Nanobody mutations against a glyoxalase-like protein

The binder covers a patch of alanine-rich helical surface, flanked by loops with acidic residues and by exposed strand. The target is a glyoxalase-like domain-containing protein from Actinomycetota, possibly one domain of it. All structures and outcomes here are predictions from a structural model, unverified by experiment.

Target sequence: MTISIYATSFDAADAATLAAFWAAALGRDMNPGATPESASLPATDVDQPILFHGVPEAKTVKNRLHLDLITKDFDIDLARLLSLGATKLASFPAWTTLADPEGNEFDLIRG

Starting nanobody: QVQLVESGGGLVQPGRSLRLSCAASGYNIIFSLLAWYRQAPGKQRELVASINALGDTRYADSVKGRFTISRDNGKNTVYLQMNSLKPEDTAVYYCNVRGRNLWGQGTQVTVSS

Structure prediction before any mutation:
Amino acid sequence: MTISIYATSFDAADAATLAAFWAAALGRDMNPGATPESASLPATDVDQPILFHGVPEAKTVKNRLHLDLITKDFDIDLARLLSLGATKLASFPAWTTLADPEGNEFDLIRG
Amino acid sequence: QVQLVESGGGLVQPGRSLRLSCAASGYNIIFSLLAWYRQAPGKQRELVASINALGDTRYADSVKGRFTISRDNGKNTVYLQMNSLKPEDTAVYYCNVRGRNLWGQGTQVTVSS
């Protein structure tokens, strides 16, 4: 069997803008040449690429797939994500659910 | 809580200028796609201009060359400079964070003799 997960891809209203958020949030680089139609974060030694594609369709309902981020520095990283333009949707003992600047839900989990 | 508040609207004569402001509170716009929309009486809301986090701008054909969108991330504010105003520009103007369904209450612009 030769199938593997290559990357996570986001559909976005503006690929370059959403990529810039995720690059800042994860402390990762963006590939040069980002546009509203196409952007990407290259792979690292430990993480696969993240790709961003501009699409005309708006998000209308909750996503049925989301990223789970984990941190040893929960309070610091939560505050930092909010300062980057994330919004808090719900808090639980072991994680907080956030939305990125385009409203995509993700979780920040206590490590 | 998260709010967008528009200001700078008013009654002006054709050919004059106005500058609209939209201040965000409780939300940092640094990585947002920001837009101005307008809605005239009896018409659908239409996109006027947008600006992304990298400063790339888009304009409706009806306002190109007359309107300029800008952002000041330090003030958490987006602007619309409206020059050479025409009666057809009469509308309520709304600012918006694209992808978040986040809207202000609007500011009225009336261009009349």
């Amino acid at each position: 069997m030769t199938i593997s997960i290559y990357a996570t891809s986001f559909d976005a209203a503006d690929a370059a803008t959403l990529a810039a958020f995720w690059a800042a949030a994860l402390g990762r680089d963006m590939n040069p040449g980002a546009t509203p139609e196409s952007a990407s974060l290259p792979a690292t030694d430990v993480d696969q690429p993240i790709l961003f594609h501009g699409v005309p369709e708006a998000k209308t309902v909750k996503n049925r797939l989301h990223l789970d981020l984990i941190t040893k520095d929960f309070d610091i990283d939560l505050a930092r994500l909010l300062s980057l333009g994330a919004t808090k949707l719900a808090s639980f003992p072991a994680w907080t659910t956030l939305a990125d600047p385009e409203g995509n839900e993700f979780d920040l989990i206590r490590g | 809580q998260v709010q967008l508040v528009e200001s700078g609207g008013g009654l002006v004569q054709p050919g004059r200028s106005l500058r609209l402001s939209c201040a965000a509170s409780g939300y940092n716009i640094i990585f947002s796609l920001l837009a101005w929309y307008r809605q005239a009486p009896g018409k659908q809301r239409e996109l006027v201009a947008s600006i992304n986090a990298l400063g790339d701008t888009r304009y409706a054909d009806s306002v190109k060359g007359r309107f300029t969108i800008s952002r000041d991330n330090g003030k958490n504010t987006v602007y619309l400079q409206m020059n050479s105003l025409k009666p057809e520009d009469t509308a309520v103007y709304y600012c918006n964070v694209r992808g978040r369904n986040l809207w202000g209450q609007g500011t009225q612009v009336t261009v009349s003799s």

Numbering runs sequentially along each chain rather than following an antibody scheme. At the start, the binder's CDR1 lies across the target's helices, CDR2 sits around target Asp14 and Thr17 and reaches Glu37, and CDR3 meets target Thr87, Pro101 and Glu102. Each design mutates the baseline, the best nanobody so far, and is compared with it.

Design 1. Ile29 to Val and Leu33 to Ile both fall in CDR1. Ile29 has no steady target contact, while Leu33 rests on target Ala13 and Asp14. The pair scores far below the baseline. The model cannot place the binder reliably, so it is unclear which of these conservative changes matters.

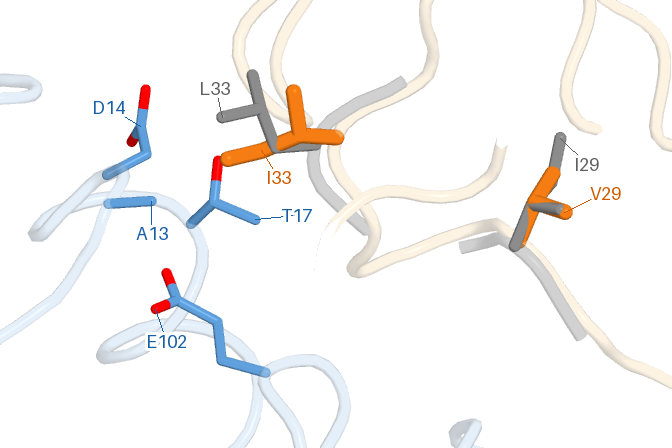
Leu33 to Ile and Ile29 to Val near target Ala13, Asp14 and Thr17, with old side chains gray, new ones orange and target residues blue. Dashes in these pictures mark polar contacts in a single prediction; the text goes by what most predictions agree on, which may be fewer bonds.

Design 2. Leu33 to Gln alone replaces the side chain lying on target Ala13 and Asp14. Predicted affinity is lower. Gln33 only grazes those residues and Thr17, apparently giving up packing without gaining a hydrogen bond.

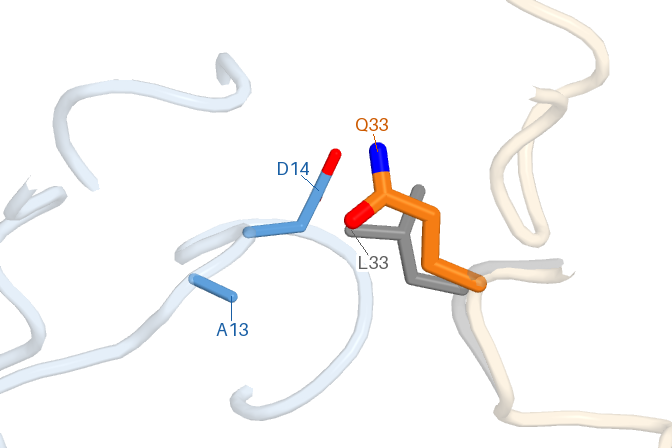
Leu33 to Gln beside target Ala13 and Asp14.

Design 3. Asn28 to Thr in CDR1 comes with Leu54 to Phe in CDR2. Asn28 touches target Ser83 and hydrogen-bonds to its backbone, and Leu54 contacts target Ala16. The combination is predicted to be advantageous and becomes the baseline. Thr28 stays against Ser83 without the bond, while Phe54 spans Ala16 and Ala20. A flat ring plausibly suits the surface these small helical residues leave exposed, though neither mutation is tested alone.

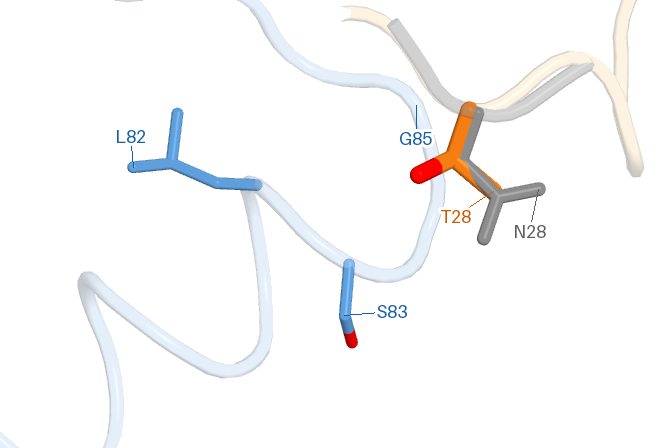
Asn28 to Thr with target Leu82, Ser83 and Gly85.

Design 4. Ser32 to Ala alters a CDR1 residue that brushes target Thr17 and Pro101, and Phe54 to Leu removes the ring from target Ala16 and Ala20. Together they are predicted to be harmful. Ala32 only skims Thr17, Leu54 only skims Ala16 and Thr17, and binder Tyr27 leaves target Gly85. Reduced cover of the helix is a likely cause, but Ala32 may contribute.

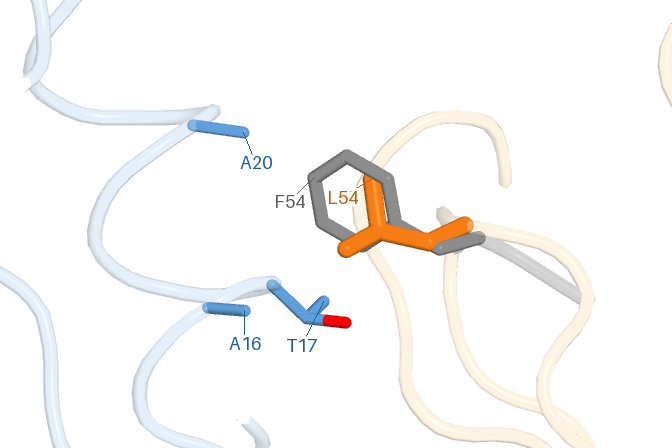
Phe54 to Leu over target Ala16, Thr17 and Ala20.

Design 5. Phe54 to Tyr adds a hydroxyl to the ring on target Ala16 and Ala20, while Val97 to Leu enlarges a CDR3 residue in light contact with target Pro101. This design scores below the baseline. Tyr54 keeps only Ala16, Leu97 has no steady contact, and binder Ile30 loses target Leu84. Either mutation could be behind the reduced nonpolar packing.

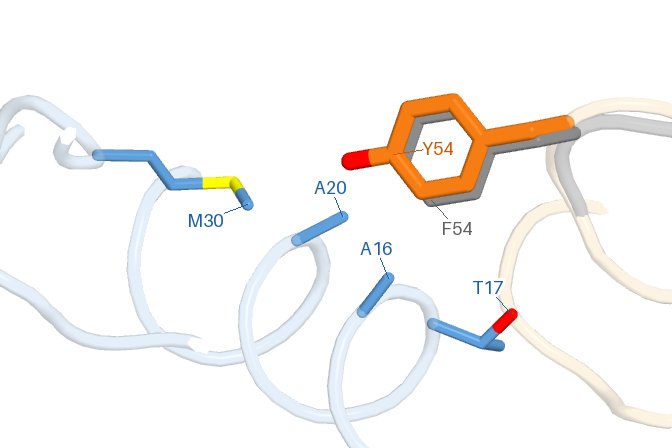
Phe54 to Tyr with target Ala16, Thr17, Ala20 and Met30.

Design 6. Asn52 to Thr and Asp56 to Leu change CDR2, where Asn52 hydrogen-bonds to target Asp14 and Asp56 lies at the edge of target Pro36. Predicted affinity is much lower. No dependable binding arrangement emerges. The shorter threonine may fail to reach Asp14, although Leu56 cannot be cleared.

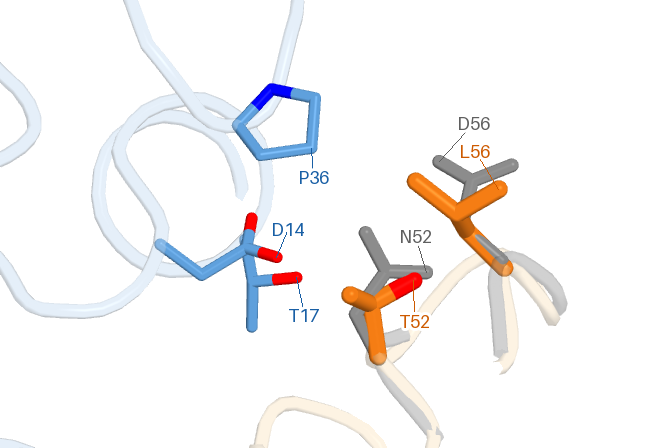
Asn52 to Thr and Asp56 to Leu, laid onto the earlier design's pose, with target Asp14, Thr17 and Pro36.

Design 7. Phe31 to Val shrinks the CDR1 residue nestled among target Ala20, Phe21, Ala24 and Leu84. Ala53 to Gly trims a CDR2 residue that sits on target Thr17 and bonds to it through its own backbone. The pair is predicted to be severely damaging, and the binder's position becomes uncertain. Valine probably underfills the hydrophobic site, and glycine may loosen the loop.

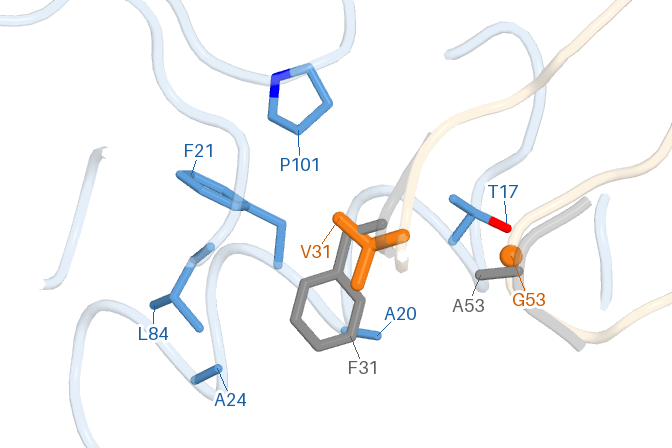
Phe31 to Val and Ala53 to Gly, laid onto the earlier design's pose, with target Thr17, Ala20, Phe21, Ala24 and Leu84.

Design 8. Leu33 to Thr replaces the side chain on target Ala13 and Asp14, and Asp56 to Glu lengthens the one near target Pro36. The result scores above the baseline, and both mutations are carried forward. Thr33 hydrogen-bonds to Asp14, while Glu56 remains peripheral. Binder Val2 now meets target Thr87 and binder Gly99 forms a backbone-to-backbone bond with target Lys59, though binder Arg100 loses its bond to Thr87. A short hydroxyl side chain seems well matched to the aspartate, but its effect is not isolated.

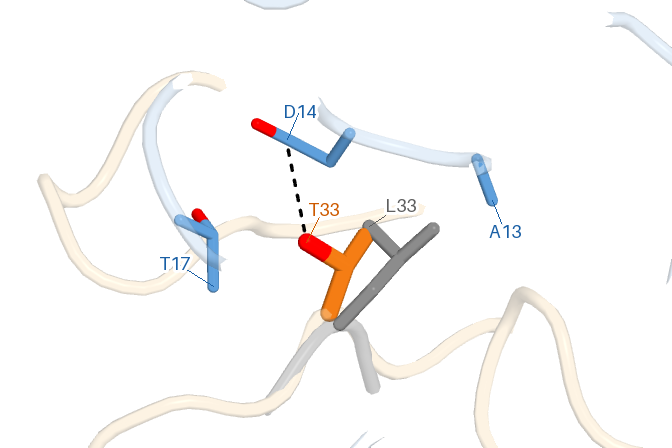
Leu33 to Thr beside target Ala13, Asp14 and Thr17.

Design 9. Ile30 to Val shortens the CDR1 contact with target Leu84, and Asn52 to Thr replaces a hydrogen-bond partner of target Asp14. The design falls far below the baseline, with no reliable complex modelled. Thr52 is shared with design 6, which casts suspicion on it, although it has a companion mutation each time.

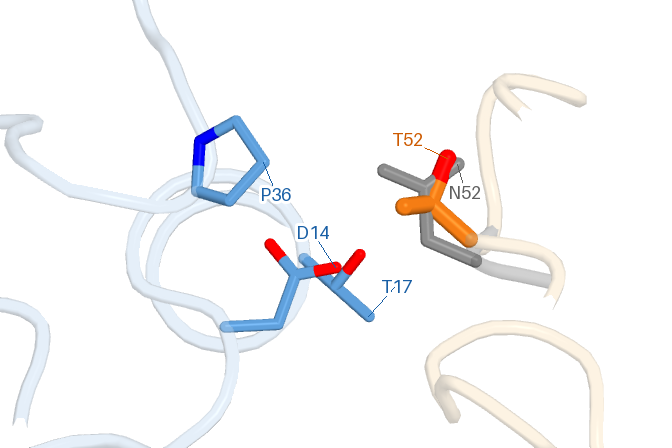
Asn52 to Thr with target Asp14, Thr17 and Pro36.

Design 10. Arg100 to Gly removes the CDR3 side chain lying along target Glu102 and Gly103. The mutation is predicted to be harmful. Gly100 hardly reaches target Pro101 and Glu102, and the contacts made by binder Val2 and Gly99 disappear, although binder Thr33 gains a bond to target Thr17. The long, positive arginine probably helps hold CDR3 against this acidic loop.

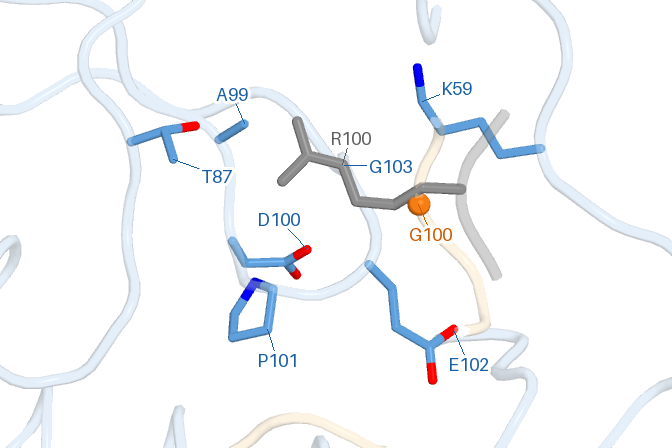
Arg100 to Gly with target Lys59, Thr87, Pro101, Glu102 and Gly103.

Design 11. Tyr27 to Arg swaps the CDR1 ring on target Thr87 for a flexible, charged chain. Predicted affinity drops sharply. Yet Arg27 still contacts Thr87, binder Thr28 gains target Leu84, and binder Thr33 adds packing on target Asp14 and a bond to Thr17. The contacts do not explain the loss, though the site may prefer an uncharged ring.

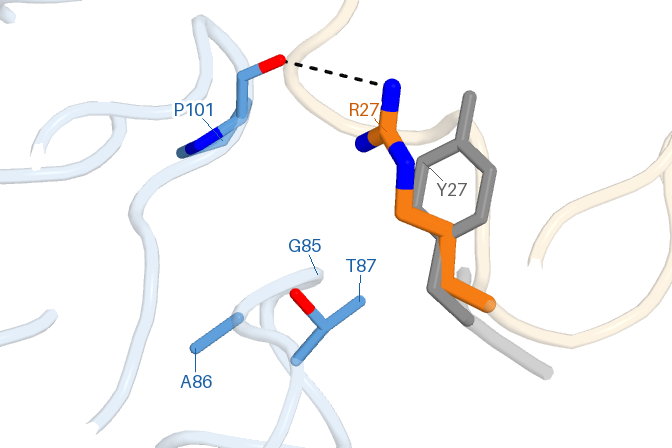
Tyr27 to Arg near target Gly85, Ala86, Thr87 and Pro101.

Design 12. Phe54 to Asp puts a small acid in place of the ring covering target Ala16 and Ala20. This is predicted to be highly damaging. The model finds no convincing placement, probably because a carboxylate covers little of the alanines and is costly to bury against them.

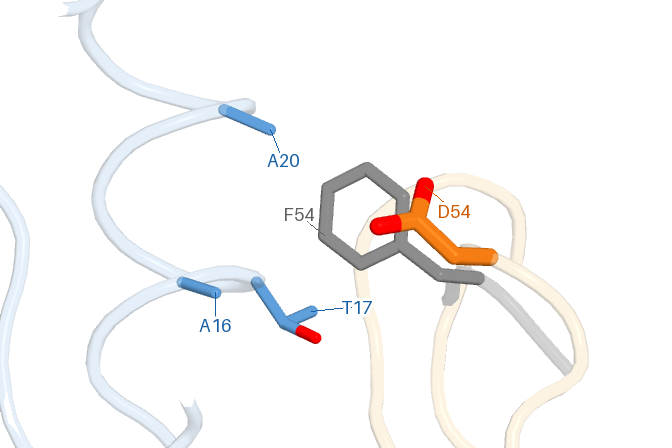
Phe54 to Asp over target Ala16, Thr17 and Ala20.

Design 13. Phe54 to Arg brings a long, positive side chain to the same target alanines. It scores far below the baseline, and the binding arrangement is again unresolved. With both charges faring badly, this position appears to need nonpolar surface.

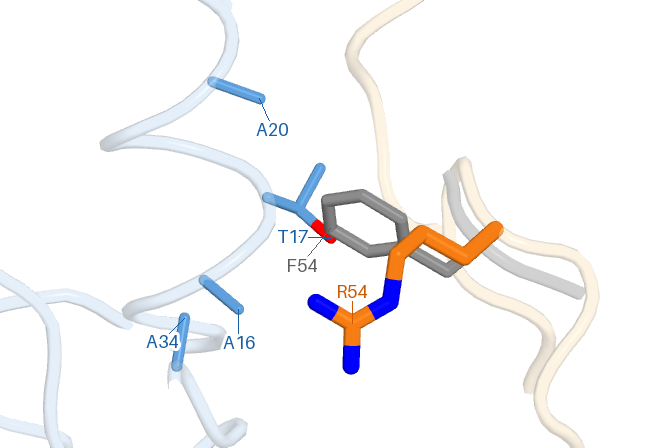
Phe54 to Arg with target Ala16, Thr17, Ala20 and Ala34.

Design 14. Arg98 to Met and Arg100 to Val change CDR3, where Arg98 brushes target Ala13 and Glu102, and Arg100 lies on target Glu102 and Gly103. Predicted affinity is far lower, and the model cannot settle on a complex. Removing both positive charges may weaken attraction to the acidic loop.

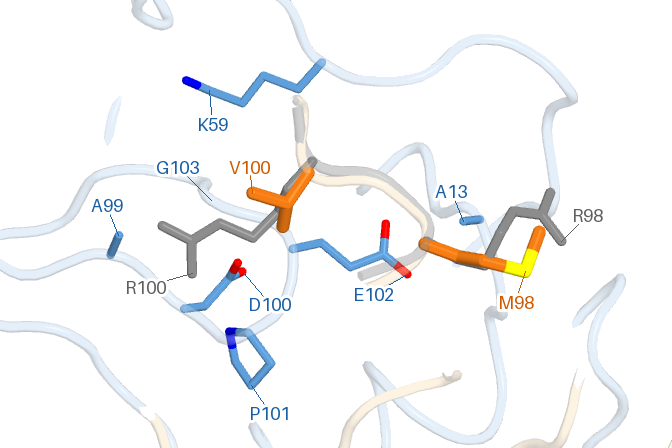
Arg98 to Met and Arg100 to Val near target Ala13, Lys59, Glu102 and Gly103.

Design 15. Ala53 to Leu enlarges the residue against target Thr17, and Arg100 to Leu replaces the one along target Glu102 and Gly103. The combination is predicted to be very harmful. No trustworthy pose remains. Leu53 may crowd the helix, adding to the cost of losing the arginine.

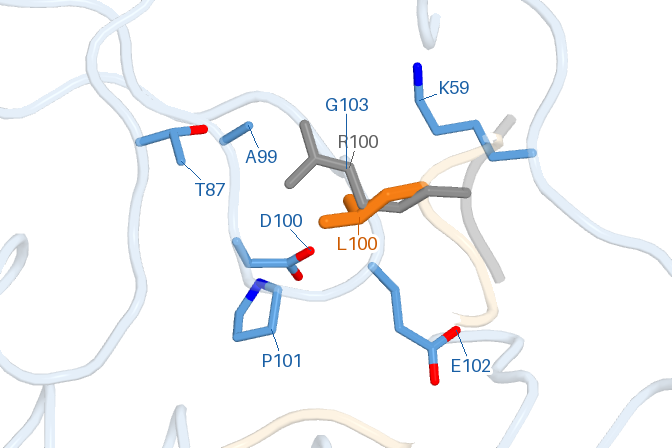
Arg100 to Leu, laid onto the earlier design's pose, with target Thr87, Pro101, Glu102 and Gly103.

Design 16. Phe31 to Trp enlarges the ring among target Ala20, Phe21, Ala24 and Leu84, while Ala53 to Met adds bulk at target Thr17. The pair scores well below the baseline, a large loss, and cannot be positioned with confidence. Taken with designs 7 and 15, this suggests that one or both sites have a narrow tolerance for size.

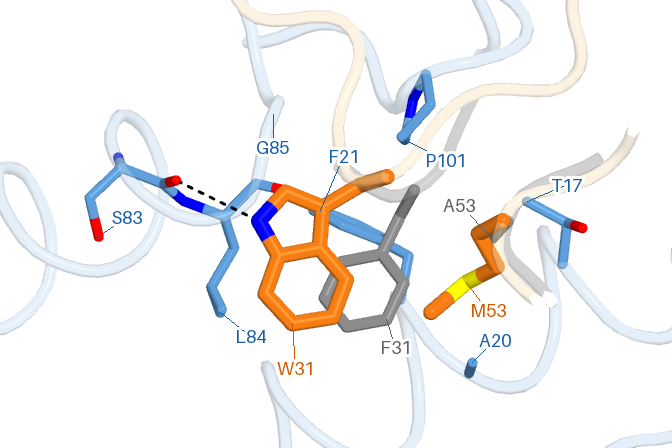
Phe31 to Trp and Ala53 to Met with target Thr17, Ala20, Phe21 and Leu84.

Design 17. Gly26 to Arg and Ser32 to Arg lengthen CDR1 residues that lightly touch the target, the first at Thr87 and the second at Thr17 and Pro101. They are predicted to be strongly damaging. The modelled complex is unreliable, perhaps because there is no room for arginine or because the loop changes shape.

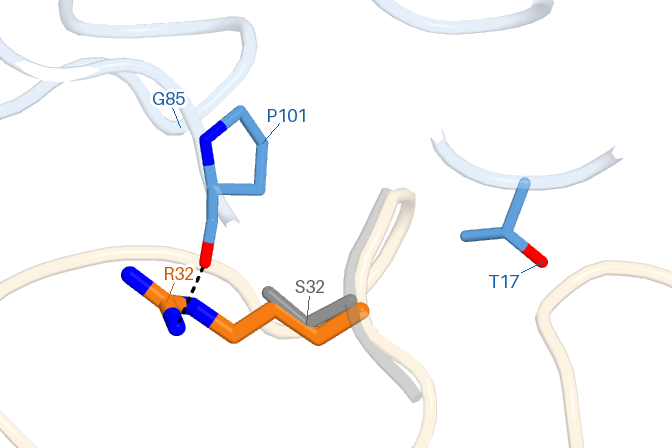
Ser32 to Arg near target Thr17, Gly85 and Pro101.

Design 18. Tyr27 to Phe removes the hydroxyl from the ring on target Thr87. Predicted affinity is higher, and the mutation is kept. Phe27 stays on Thr87, while binder Thr33 adds packing on target Asp14 and a bond to Thr17. Those additions also appear in design 11, so they cannot alone explain the gain. A fully nonpolar ring may simply suit this spot.

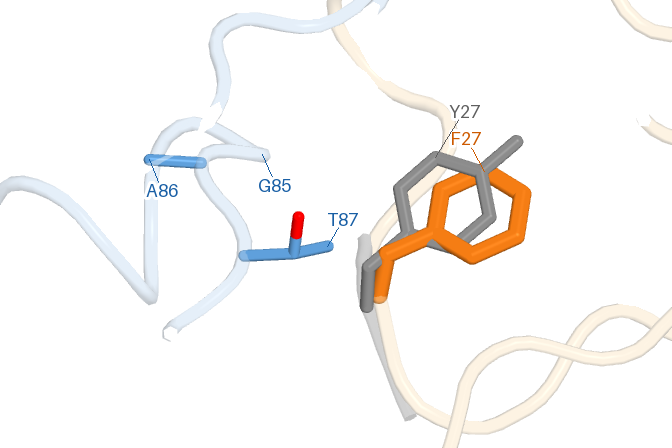
Tyr27 to Phe beside target Gly85, Ala86 and Thr87.

Design 18 is the best overall, scoring far above the start with a confidently predicted interface. It carries Tyr27 to Phe, Asn28 to Thr, Leu33 to Thr, Leu54 to Phe and Asp56 to Glu.

Final nanobody: QVQLVESGGGLVQPGRSLRLSCAASGFTIIFSTLAWYRQAPGKQRELVASINAFGETRYADSVKGRFTISRDNGKNTVYLQMNSLKPEDTAVYYCNVRGRNLWGQGTQVTVSS

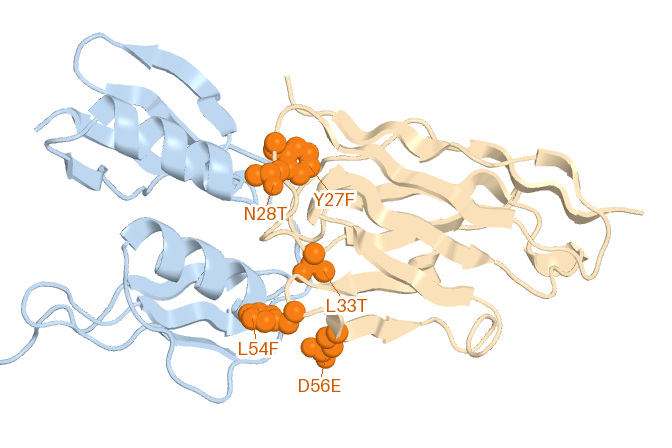
The final complex, with the target pale blue, the binder pale orange and side chains that differ from the start as orange spheres.

On this target, the predictions favor nonpolar cover of the helices and strand: binder Phe31 among target Ala20, Phe21, Ala24 and Leu84, Ile30 on Leu84, Phe54 across Ala16 and Ala20, and Phe27 and Val2 on Thr87. Around target Asp14 and Thr17 they favor compact hydrogen-bonding residues, with binder Thr33 reaching both, Asn52 bonding to Asp14, and a small Ala53 bringing its backbone to Thr17. At the rim, binder Arg58 forms a salt bridge with target Glu37, Gly99 bonds to the backbone of Lys59, and Arg100 lies along Glu102 and Gly103, with its bond to Thr87 restored.

The clearest things to avoid, each tested alone, are either charge at binder position 54, arginine at 27, glutamine at 33 and glycine at 100. The predictions also disfavor resizing Phe31 or Ala53, putting threonine at 52 and adding arginines at 26 and 32, though that evidence comes only from paired mutations.